Designing an antibody Fv against yeast PCF11

How can an antibody grip a surface where acidic side chains, hydrophobic residues and exposed backbone lie side by side? This site on the PCF11 protein of Saccharomyces cerevisiae spreads all three across loops and their flanking helices. All structures and binding effects described here are computed, and none is measured.

Target sequence: MDHDTEVIVKDFNSILEELTFNSRPIITTLTKLAEENISCAQYFVDAIESRIEKCMPKQKLYAFYALDSICKNVGSPYTIYFSRNLFNLYKRTYLLVDNTTRTKLINMFKLWLNPNDTGLPLFEGSALEKIEQFLIKASAAALE

Starting Fv: VH: EVQLQQSGAELVKAGASVKLSCPASGLNFEFRAFHWVKQRPEQGLEWIGRIFPSDGNTKFDPKFQGKATITADTSSNTAYLQLSSLTSEDTAVYYCARIAGRGFGYWGQGTTLTVSS VL: DIQMTQSSSSFSVSLGDRVTITCKATEDISNKLAWYQQKPGSAPRLLISGATSLQTGVPSRFSGSGSGKDYTLSITSLQTEDVATYYCQQSKKVPLTFGGGTKLEIK

Computed backbone of the complex, before any changes:
């Protein structure tokens, strides 16, 4: 990693650590950095995935909102890179958070299947199919 | 695995209605949208609309509002396209399509509809 | 509505050529663009989605590029089986819209 990339990634991580509530300005800034620095895309993906894994359950949703914003507004390569671990991150987060947060995660997933009413999903690959199967099983268990 | 076996060719009189079917195989019938696409000779491809079978939610191109009705039956894994008040402009091949990745990766073979006077 | 324009309705091409097909949207579609190949009597076949992502089973001689409003499908060594009509399609907004098609013909 060269010096300029290291500075950009450190700045991104610093801003990401401030995302402790649903902040549109912070999410917009992260999205703009992701758009302007495509060469750093894998590092930004790693940063957001690490934030989701390591932050408090109450804050995990906000990191998912950053992931969502970047995928919706920038698109490639982020939709490809995030899809690789999306199911595992989503499942683990879902299992750790409260019911209010789970409802918001489900709503976000539904929008990933139908962005702008197009019926064409936001992510490529099998990640959304795996999330779908997980949610069906989780819903059935809750009704028992 | 995924197959879209559309109903056979139809010859229908102007003014009548027709219901075309798209039986599908696959575990994701309910969550994945089914799309319908019209193709007239020399006019290319036109998107008609889509349905999510899980809740019956539909969306249409405004040009087909009032002409087309899209339904789905989850018990038979079948999507339907109904066309009403048929005219010669409805003569076309109608495709059902399903998502693979971020595009229509699965297509039925098409149903030829001919509207006679 | 977003209109998709393919500037050429047909190309006369030779085997082995590099072929470039263009597609222009009336507004920014943020790479929400697919390319389809259609041969007479058959349904369209998805080649590329998301402007650049090659569908499984599609030969690597096909590639997609572009951004914003302007997109390109490239074939780097034309084969006989590539003779077909090619359509672009945007998925940014409803209604989903296709380009008018570009037909490849062998000289």
């Amino acid at each position: 990693m060269d010096h300029d990339t290291e500075v950009i990634v450190k700045d991104f991580n610093s801003i990401l650590e401030e995302l402790t509530f649903n902040s549109r300005p912070i999410i917009t800034t992260l999205t703009k950095l992701a758009e302007e620095n495509i060469s750093c895309a894998q590092y930004f993906v790693d940063a957001i995935e690490s934030r989701i894994e390591k932050c408090m359950p109450k804050q995990k949703l906000y990191a998912f909102y950053a992931l969502d914003s970047i995928c919706k507004n920038v698109g490639s390569p982020y939709t490809i890179y995030f899809s690789r671990n999306l199911f595992n991150l989503y499942k683990r987060t879902y299992l750790l958070v409260d019911n209010t947060t789970r409802t918001k995660l489900i709503n976000m997933f539904k929008l990933w299947l139908n962005p702008n009413d197009t019926g064409l999903p936001l992510f490529e690959g099998s990640a959304l199919e795996k999330i779908e199967q997980f949610l069906i099983k989780a819903s059935a268990a809750a009704l028992e | 695995e995924v197959q879209l076996q559309q109903s056979g060719a139809e010859l229908v009189k102007a003014g009548a209605s027709v219901k075309l079917s798209c039986p599908a195989s696959g575990l994701n019938f309910e969550f994945r949208a089914f799309h319908w696409v019209k193709q007239r000779p020399e006019q290319g491809l036109e998107w008609i609309g889509r349905i999510f079978p899980s809740d019956g939610n539909t969306k249409f191109d405004p040009k087909f509002q009032g002409k087309a009705t899209i339904t789905a039956d989850t018990s038979s894994n079948t999507a339907y396209l109904q066309l009403s008040s048929l005219t010669s402009e409805d003569t076309a091949v109608y495709y059902c399509a399903r998502i693979a990745g971020r595009g229509f990766g699965y297509w039925g073979q098409g149903t030829t509809l001919t509207v006679s006077s | 509505d977003i209109q998709m324009t393919q500037s050429s309705s047909s190309f006369s091409v030779s085997l082995g050529d590099r072929v470039t097909i263009t597609c222009k949207a009336t507004e920014d579609i943020s790479n929400k663009l697919a390319w389809y190949q259609q041969k007479p009597g058959s349904a369209p076949r998805l080649l590329i989605s998301g402007a650049t992502s090659l569908q499984t089973g599609v030969p690597s001689r096909f590639s997609g590029s572009g951004s914003g409003k302007d997109y390109t499908l490239s074939i780097t060594s034309l084969q006989t089986e590539d003779v077909a009509t090619y359509y672009c399609q945007q998925s940014k907004k409803v209604p989903l819209t296709f380009g008018g098609g570009t037909k490849l013909e062998i000289k």

Binder residues are marked VH or VL, and all others belong to the target. Numbering is sequential along each chain. Each variant is made from the best design so far, called the parent, and compared with it.

1. What happens when VL K92L and L96R enter CDR-L3? The variant ranks far worse. In the parent, the VL Lys92 backbone hydrogen-bonds to Asn116 and VL Leu96 rests against Thr118. The variant cannot be placed reliably on the target. Burying a charged arginine may be costly, but the two changes are not separated.

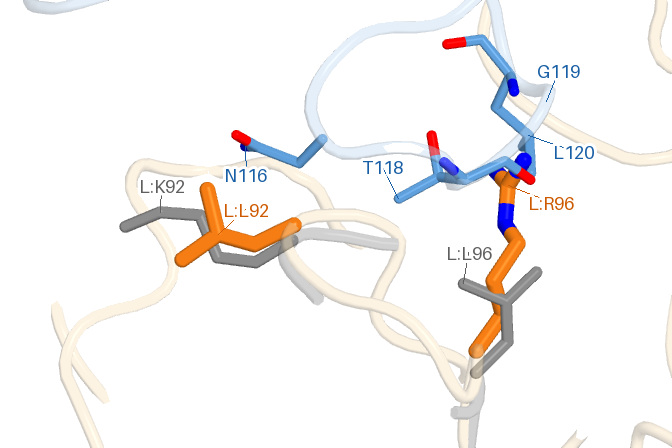
VL L96R and K92L laid onto the parent's pose, with old side chains gray, new ones orange, and target Asn116, Thr118, Gly119 and Leu120 blue. Dashes in these pictures mark polar contacts in a single prediction; the discussion ignores those that don't recur across predictions.

2. How do VH F31L and R102F fare together? They are expected to enhance affinity greatly, and this variant becomes the parent. In CDR-H3, VH Phe102 keeps the arginine's contacts with Leu122, Phe123 and Glu124 and adds Thr79 and Ile80. VH Leu31 retains Glu132 but loses Leu113 and Ile136. A ring plausibly suits the largely hydrophobic patch, though either change could contribute.

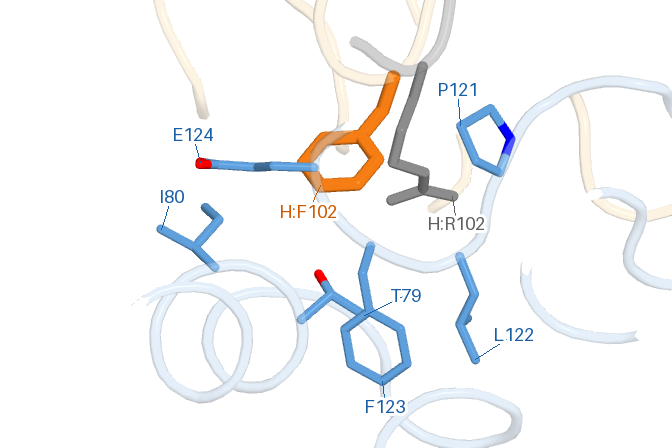
VH R102F with target Thr79, Ile80, Leu122, Phe123 and Glu124.

3. What do VL S30E and S53A do? The modelled interface deteriorates. VL Ser30 hydrogen-bonds to the Asn73 backbone, whereas glutamate only grazes that region. VL Ala53 gains contact with Ile80, apparently too little to compensate, and VH Ala33 and His35 lose interactions with Gly119.

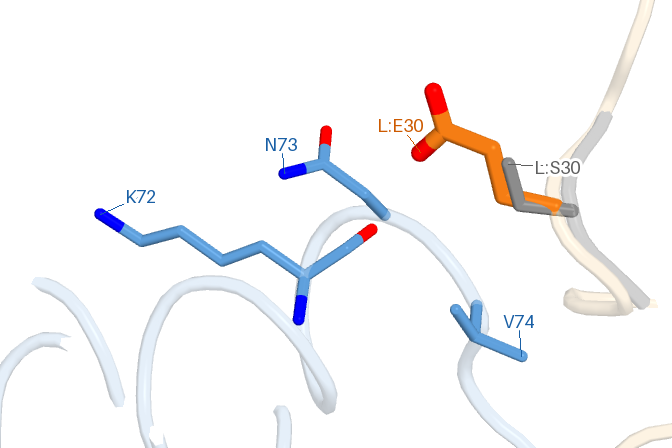
VL S30E near target Lys72, Asn73 and Val74.

4. What follows from VH G101D alone? It scores below the parent. The CDR-H3 glycine lightly touches Pro121, while the aspartate finds no steady partner, and VH Ala33 loses contact with Gly119. In this parent, the added charge seems to earn nothing in return.

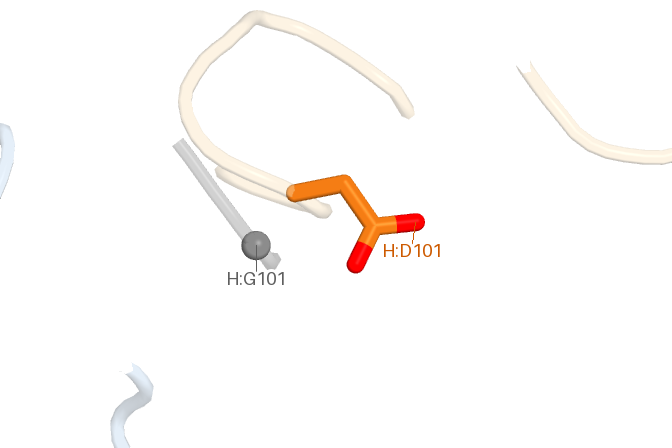
VH G101D, with no target residue close enough to be drawn.

5. How does CDR-H2 respond to VH R50L and F52L? The pair is predicted to impair binding severely, leaving no dependable pose. In the parent, VH Arg50 holds Asp117 through a salt bridge and a hydrogen bond to its backbone, and VH Phe52 lies against Asn114 and Gly119. Leucines supply neither the charge nor the flat ring, which may explain the loss.

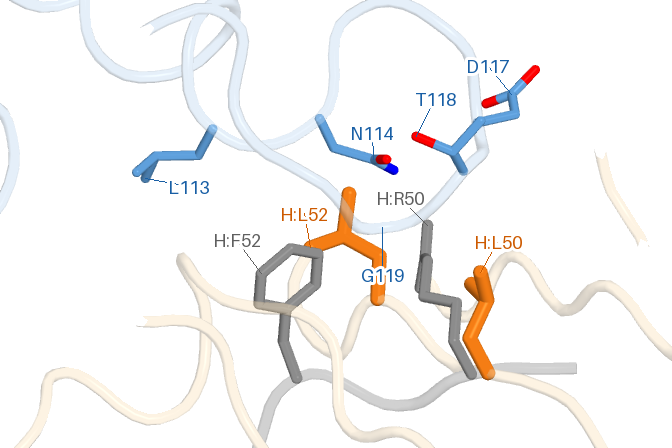
VH R50L and F52L with target Asn114, Asp117, Thr118 and Gly119.

6. Where does a variant with VL T52I and S91F rank? It ranks worse. VL Ile52 loses a faint contact with Ser76, and VL Phe91 meets Leu120 as the serine does. The pose shifts, and VH Ala33 and His35 lose their hold on Gly119, suggesting that the extra bulk is awkward to accommodate.

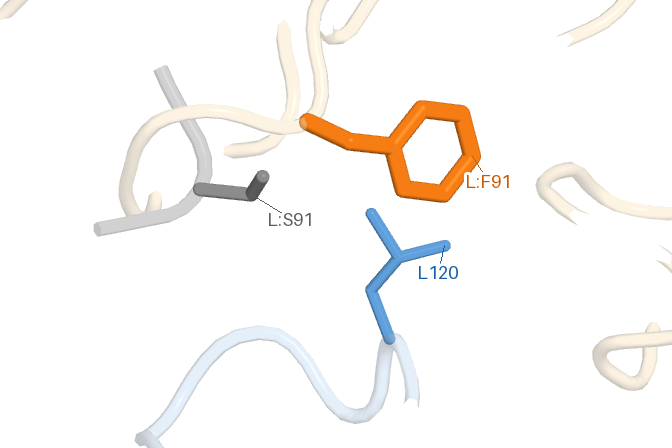
VL S91F beside target Leu120.

7. What is the effect of VH H35L in CDR-H1? It is expected to reduce affinity. The histidine touches Gly119 and hydrogen-bonds to its backbone, while leucine makes no lasting target contact. This exposed backbone probably prefers a polar neighbor.

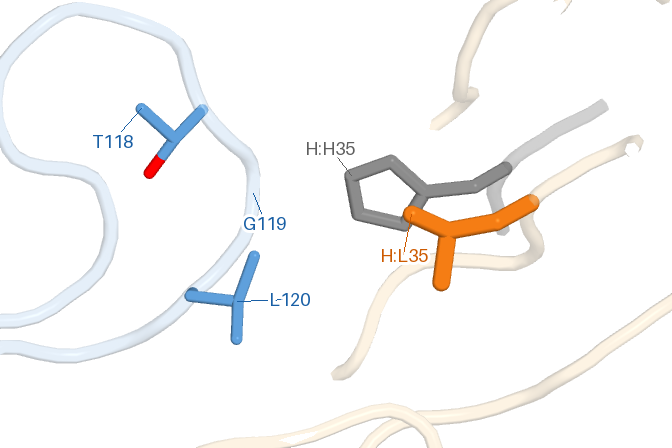
VH H35L near target Thr118, Gly119 and Leu120.

8. What comes of pairing VL S30Y with K92N? The variant scores above the parent and replaces it. In CDR-L1, VL Tyr30 trades a hydrogen bond to the Asn73 backbone for packing against that residue. VL Asn92 keeps the bond to Asn116, which uses the binder's main chain. The broad ring may help, although its contribution is not isolated.

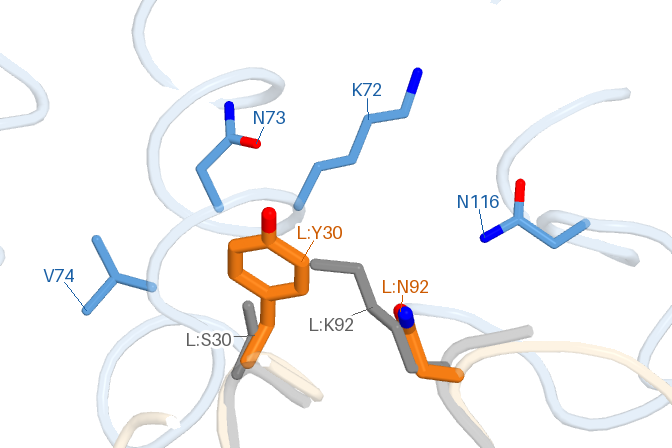
VL S30Y and K92N with target Lys72, Asn73, Val74 and Asn116.

9. How do VL Y30I, N31L and K93Y compare with the parent? Together they rank worse. VL Ile30 still contacts Asn73, and VL position 93 remains marginal. VL Leu31, however, cannot make the asparagine's hydrogen bonds to the Val74 and Ser76 backbone, a likely cost. VL Gly50 also loses its bond to Ser76.

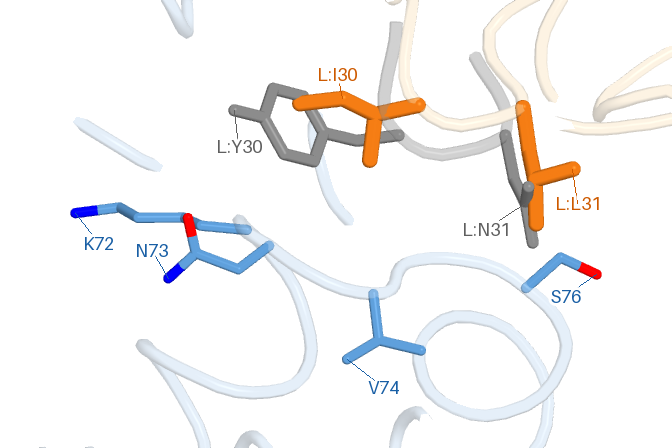
VL Y30I and N31L near target Asn73, Val74 and Ser76.

10. What results from VH F102Y and F104L with VL Y30S? The modelled interface deteriorates sharply. VH Tyr102 keeps the ring's contacts and adds a hydrogen bond to the Thr79 backbone, while VH position 104 only brushes Leu120 either way. VL Ser30 gives up packing against Asn73, and the bond from VL Gly50 to Ser76 disappears. These contacts do not fully explain so large a drop.

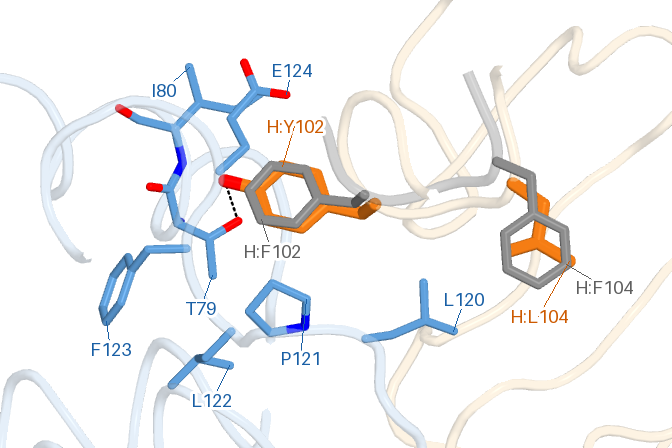
VH F102Y and F104L with target Thr79, Ile80 and Leu120 through Glu124.

11. What do VH F52Y and G103I bring? They are predicted to impair binding. VH Tyr52 preserves the ring's packing and adds a hydrogen bond to Asn114. VH Ile103 reaches Leu120, as do VH His35 and VL Leu96, while VL Ser91 loses it. The contacts mostly grow, so they offer no clear explanation.

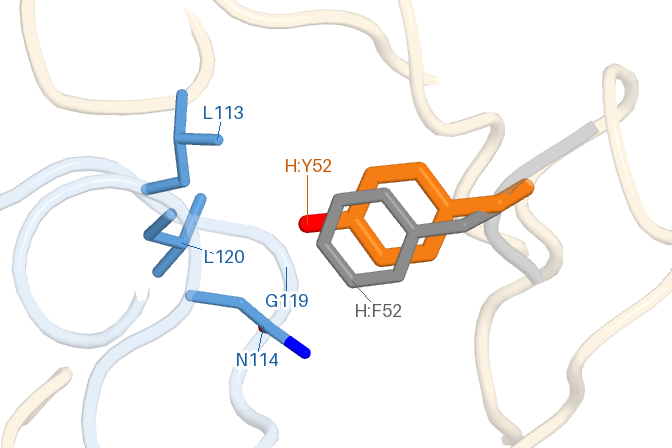
VH F52Y with target Leu113, Asn114, Gly119 and Leu120.

12. How does the combination of VH F29H, VH H35Q and VL V94H perform? It scores far below the parent. VH His29 gains a hydrogen bond to Glu129, but VH Gln35 loosens from Gly119, VL His94 keeps Asp117 without Thr118, and VH Phe102 loses Ile80. The lost packing may outweigh the polar gains.

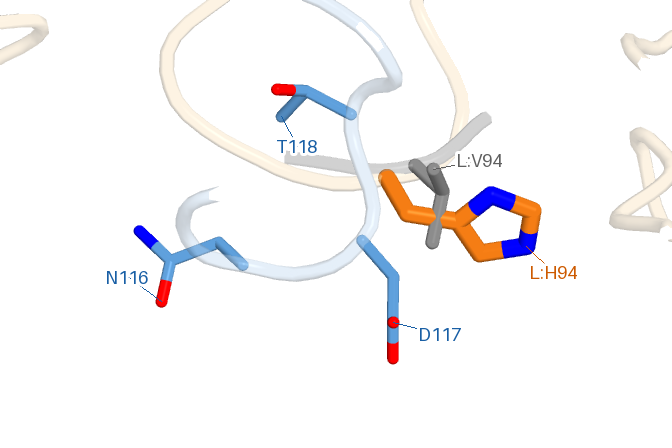
VL V94H beside target Asn116, Asp117 and Thr118.

13. What happens with VH A33S, VH G101D and VL G50V? The modelled interface improves, and all three are carried forward. VH Ser33 turns a faint contact with Gly119 into packing and a hydrogen bond to its backbone. VL Val50 keeps its main-chain bond to Ser76 and now packs against Ser76 and Ile80. VH Asp101 again lacks a steady partner, so the other two changes seem likelier contributors.

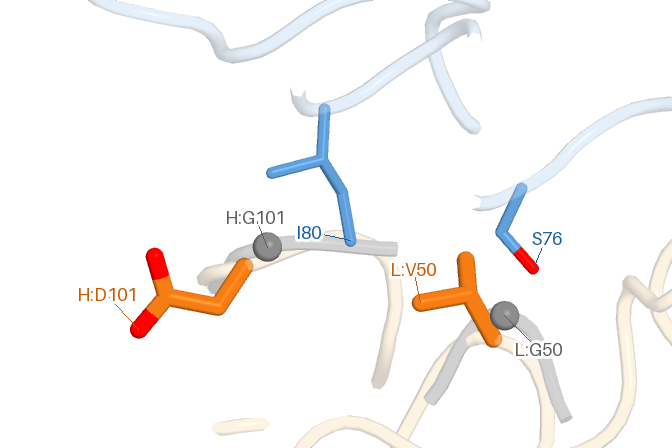
VL G50V and VH G101D, shown with target Ser76 and Ile80.

14. What does VH L31D do in CDR-H1? It is predicted to improve binding, giving a new parent. The leucine's packing against Leu113 and Glu129 is lost, and the aspartate sits near the like charge of Glu129. That would ordinarily be unfavorable, so these contacts do not explain the gain.

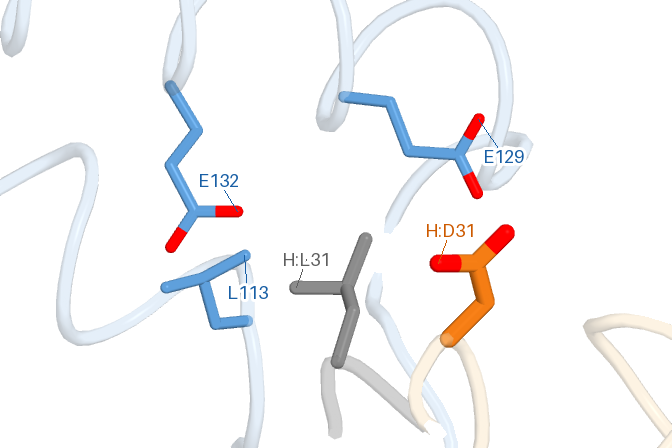
VH L31D near target Leu113, Glu129 and Glu132.

15. How does VH F102L fare? The variant ranks worse. Leucine keeps Phe123 and Glu124 but exchanges Leu122 for Pro121. Neighboring VH Asp101, which in this parent touches Glu124 and hydrogen-bonds to the Gly125 backbone, loses both interactions. The ring may fill the patch better and help position CDR-H3.

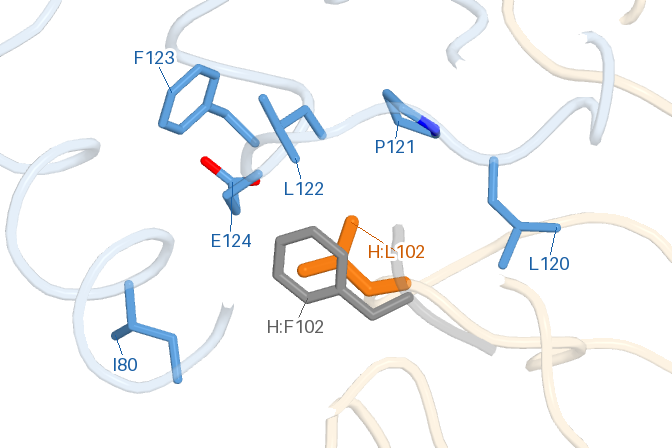
VH F102L with target Ile80 and Leu120 through Glu124.

16. What is the outcome of VH D101G with VL V94A? The pair is expected to reduce affinity. VH Gly101 forfeits the contacts with Glu124 and Gly125. VL Ala94 keeps Asp117 and gains a main-chain bond to Asn116, but no longer reaches Thr118. Trimming either side chain could account for the decline.

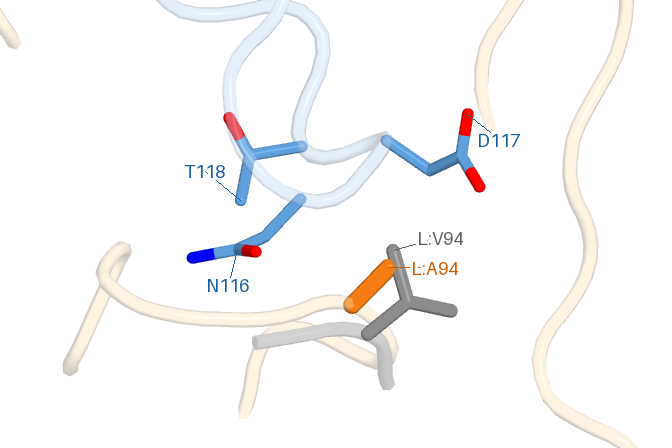
VL V94A beside target Asn116, Asp117 and Thr118.

17. Where do VH R50T and F52H leave the design? It scores far below the parent, and no trustworthy pose emerges. Threonine lacks the reach and charge that VH Arg50 offers Asp117, and histidine is smaller and more polar than the ring covering Asn114 and Gly119. As with the leucine pair, either loss or both may be responsible.

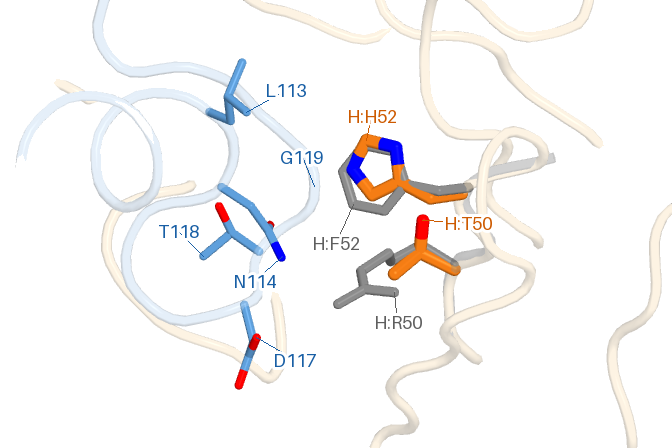
VH F52H and R50T laid onto the parent's pose, with target Asn114, Asp117, Thr118 and Gly119.

The best design overall is variant 14, which ranks far better than the start. Relative to the start, it carries VH F31D, A33S, G101D and R102F, and VL S30Y, G50V and K92N.

Final Fv: VH: EVQLQQSGAELVKAGASVKLSCPASGLNFEDRSFHWVKQRPEQGLEWIGRIFPSDGNTKFDPKFQGKATITADTSSNTAYLQLSSLTSEDTAVYYCARIADFGFGYWGQGTTLTVSS VL: DIQMTQSSSSFSVSLGDRVTITCKATEDIYNKLAWYQQKPGSAPRLLISVATSLQTGVPSRFSGSGSGKDYTLSITSLQTEDVATYYCQQSNKVPLTFGGGTKLEIK

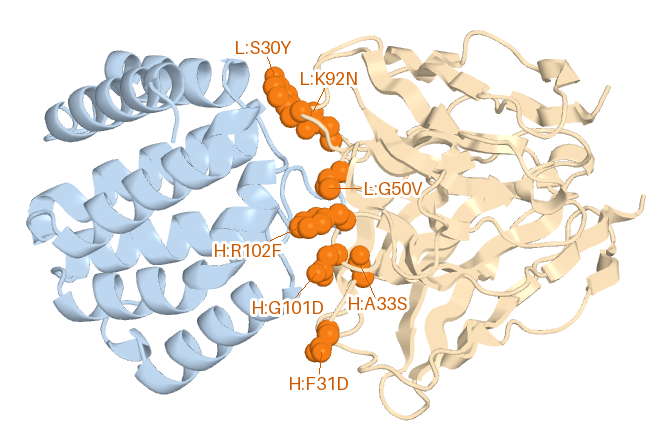
The final complex, with the target pale blue, the binder pale orange and side chains that differ from the start as orange spheres.

The predictions favor a binder that surrounds the target loop from Asn114 to Glu124. Positive VH Arg50 and Lys59 pair with Asp117, while VH Arg32 meets Glu129 in the adjoining helix. Phenylalanine suits VH position 52, over Asn114 and Gly119, and VH position 102, against Leu122 through Glu124. Aliphatic VL Val94 and Leu96 cover Thr118, and VH Ile99 and small VL Ser91 meet Leu120.

The favored design also offers polar side chains to exposed target backbone through VH Ser33, VH Asp101 and VL Asn31, although the aspartate's value appears to depend on its surroundings. VL Tyr30 and Val50 add packing at Asn73 and Ser76, and aspartate outranks leucine at VH position 31 for unclear reasons.

The predictions disfavor replacing VH Arg50 and Phe52 together, and placing leucine at VH position 35 or 102. Variants with arginine at VL position 96, replacements for VL Val94 or more bulk near Leu120 also rank worse, though each includes other changes. An added hydrogen bond or contact does not by itself ensure better predicted binding.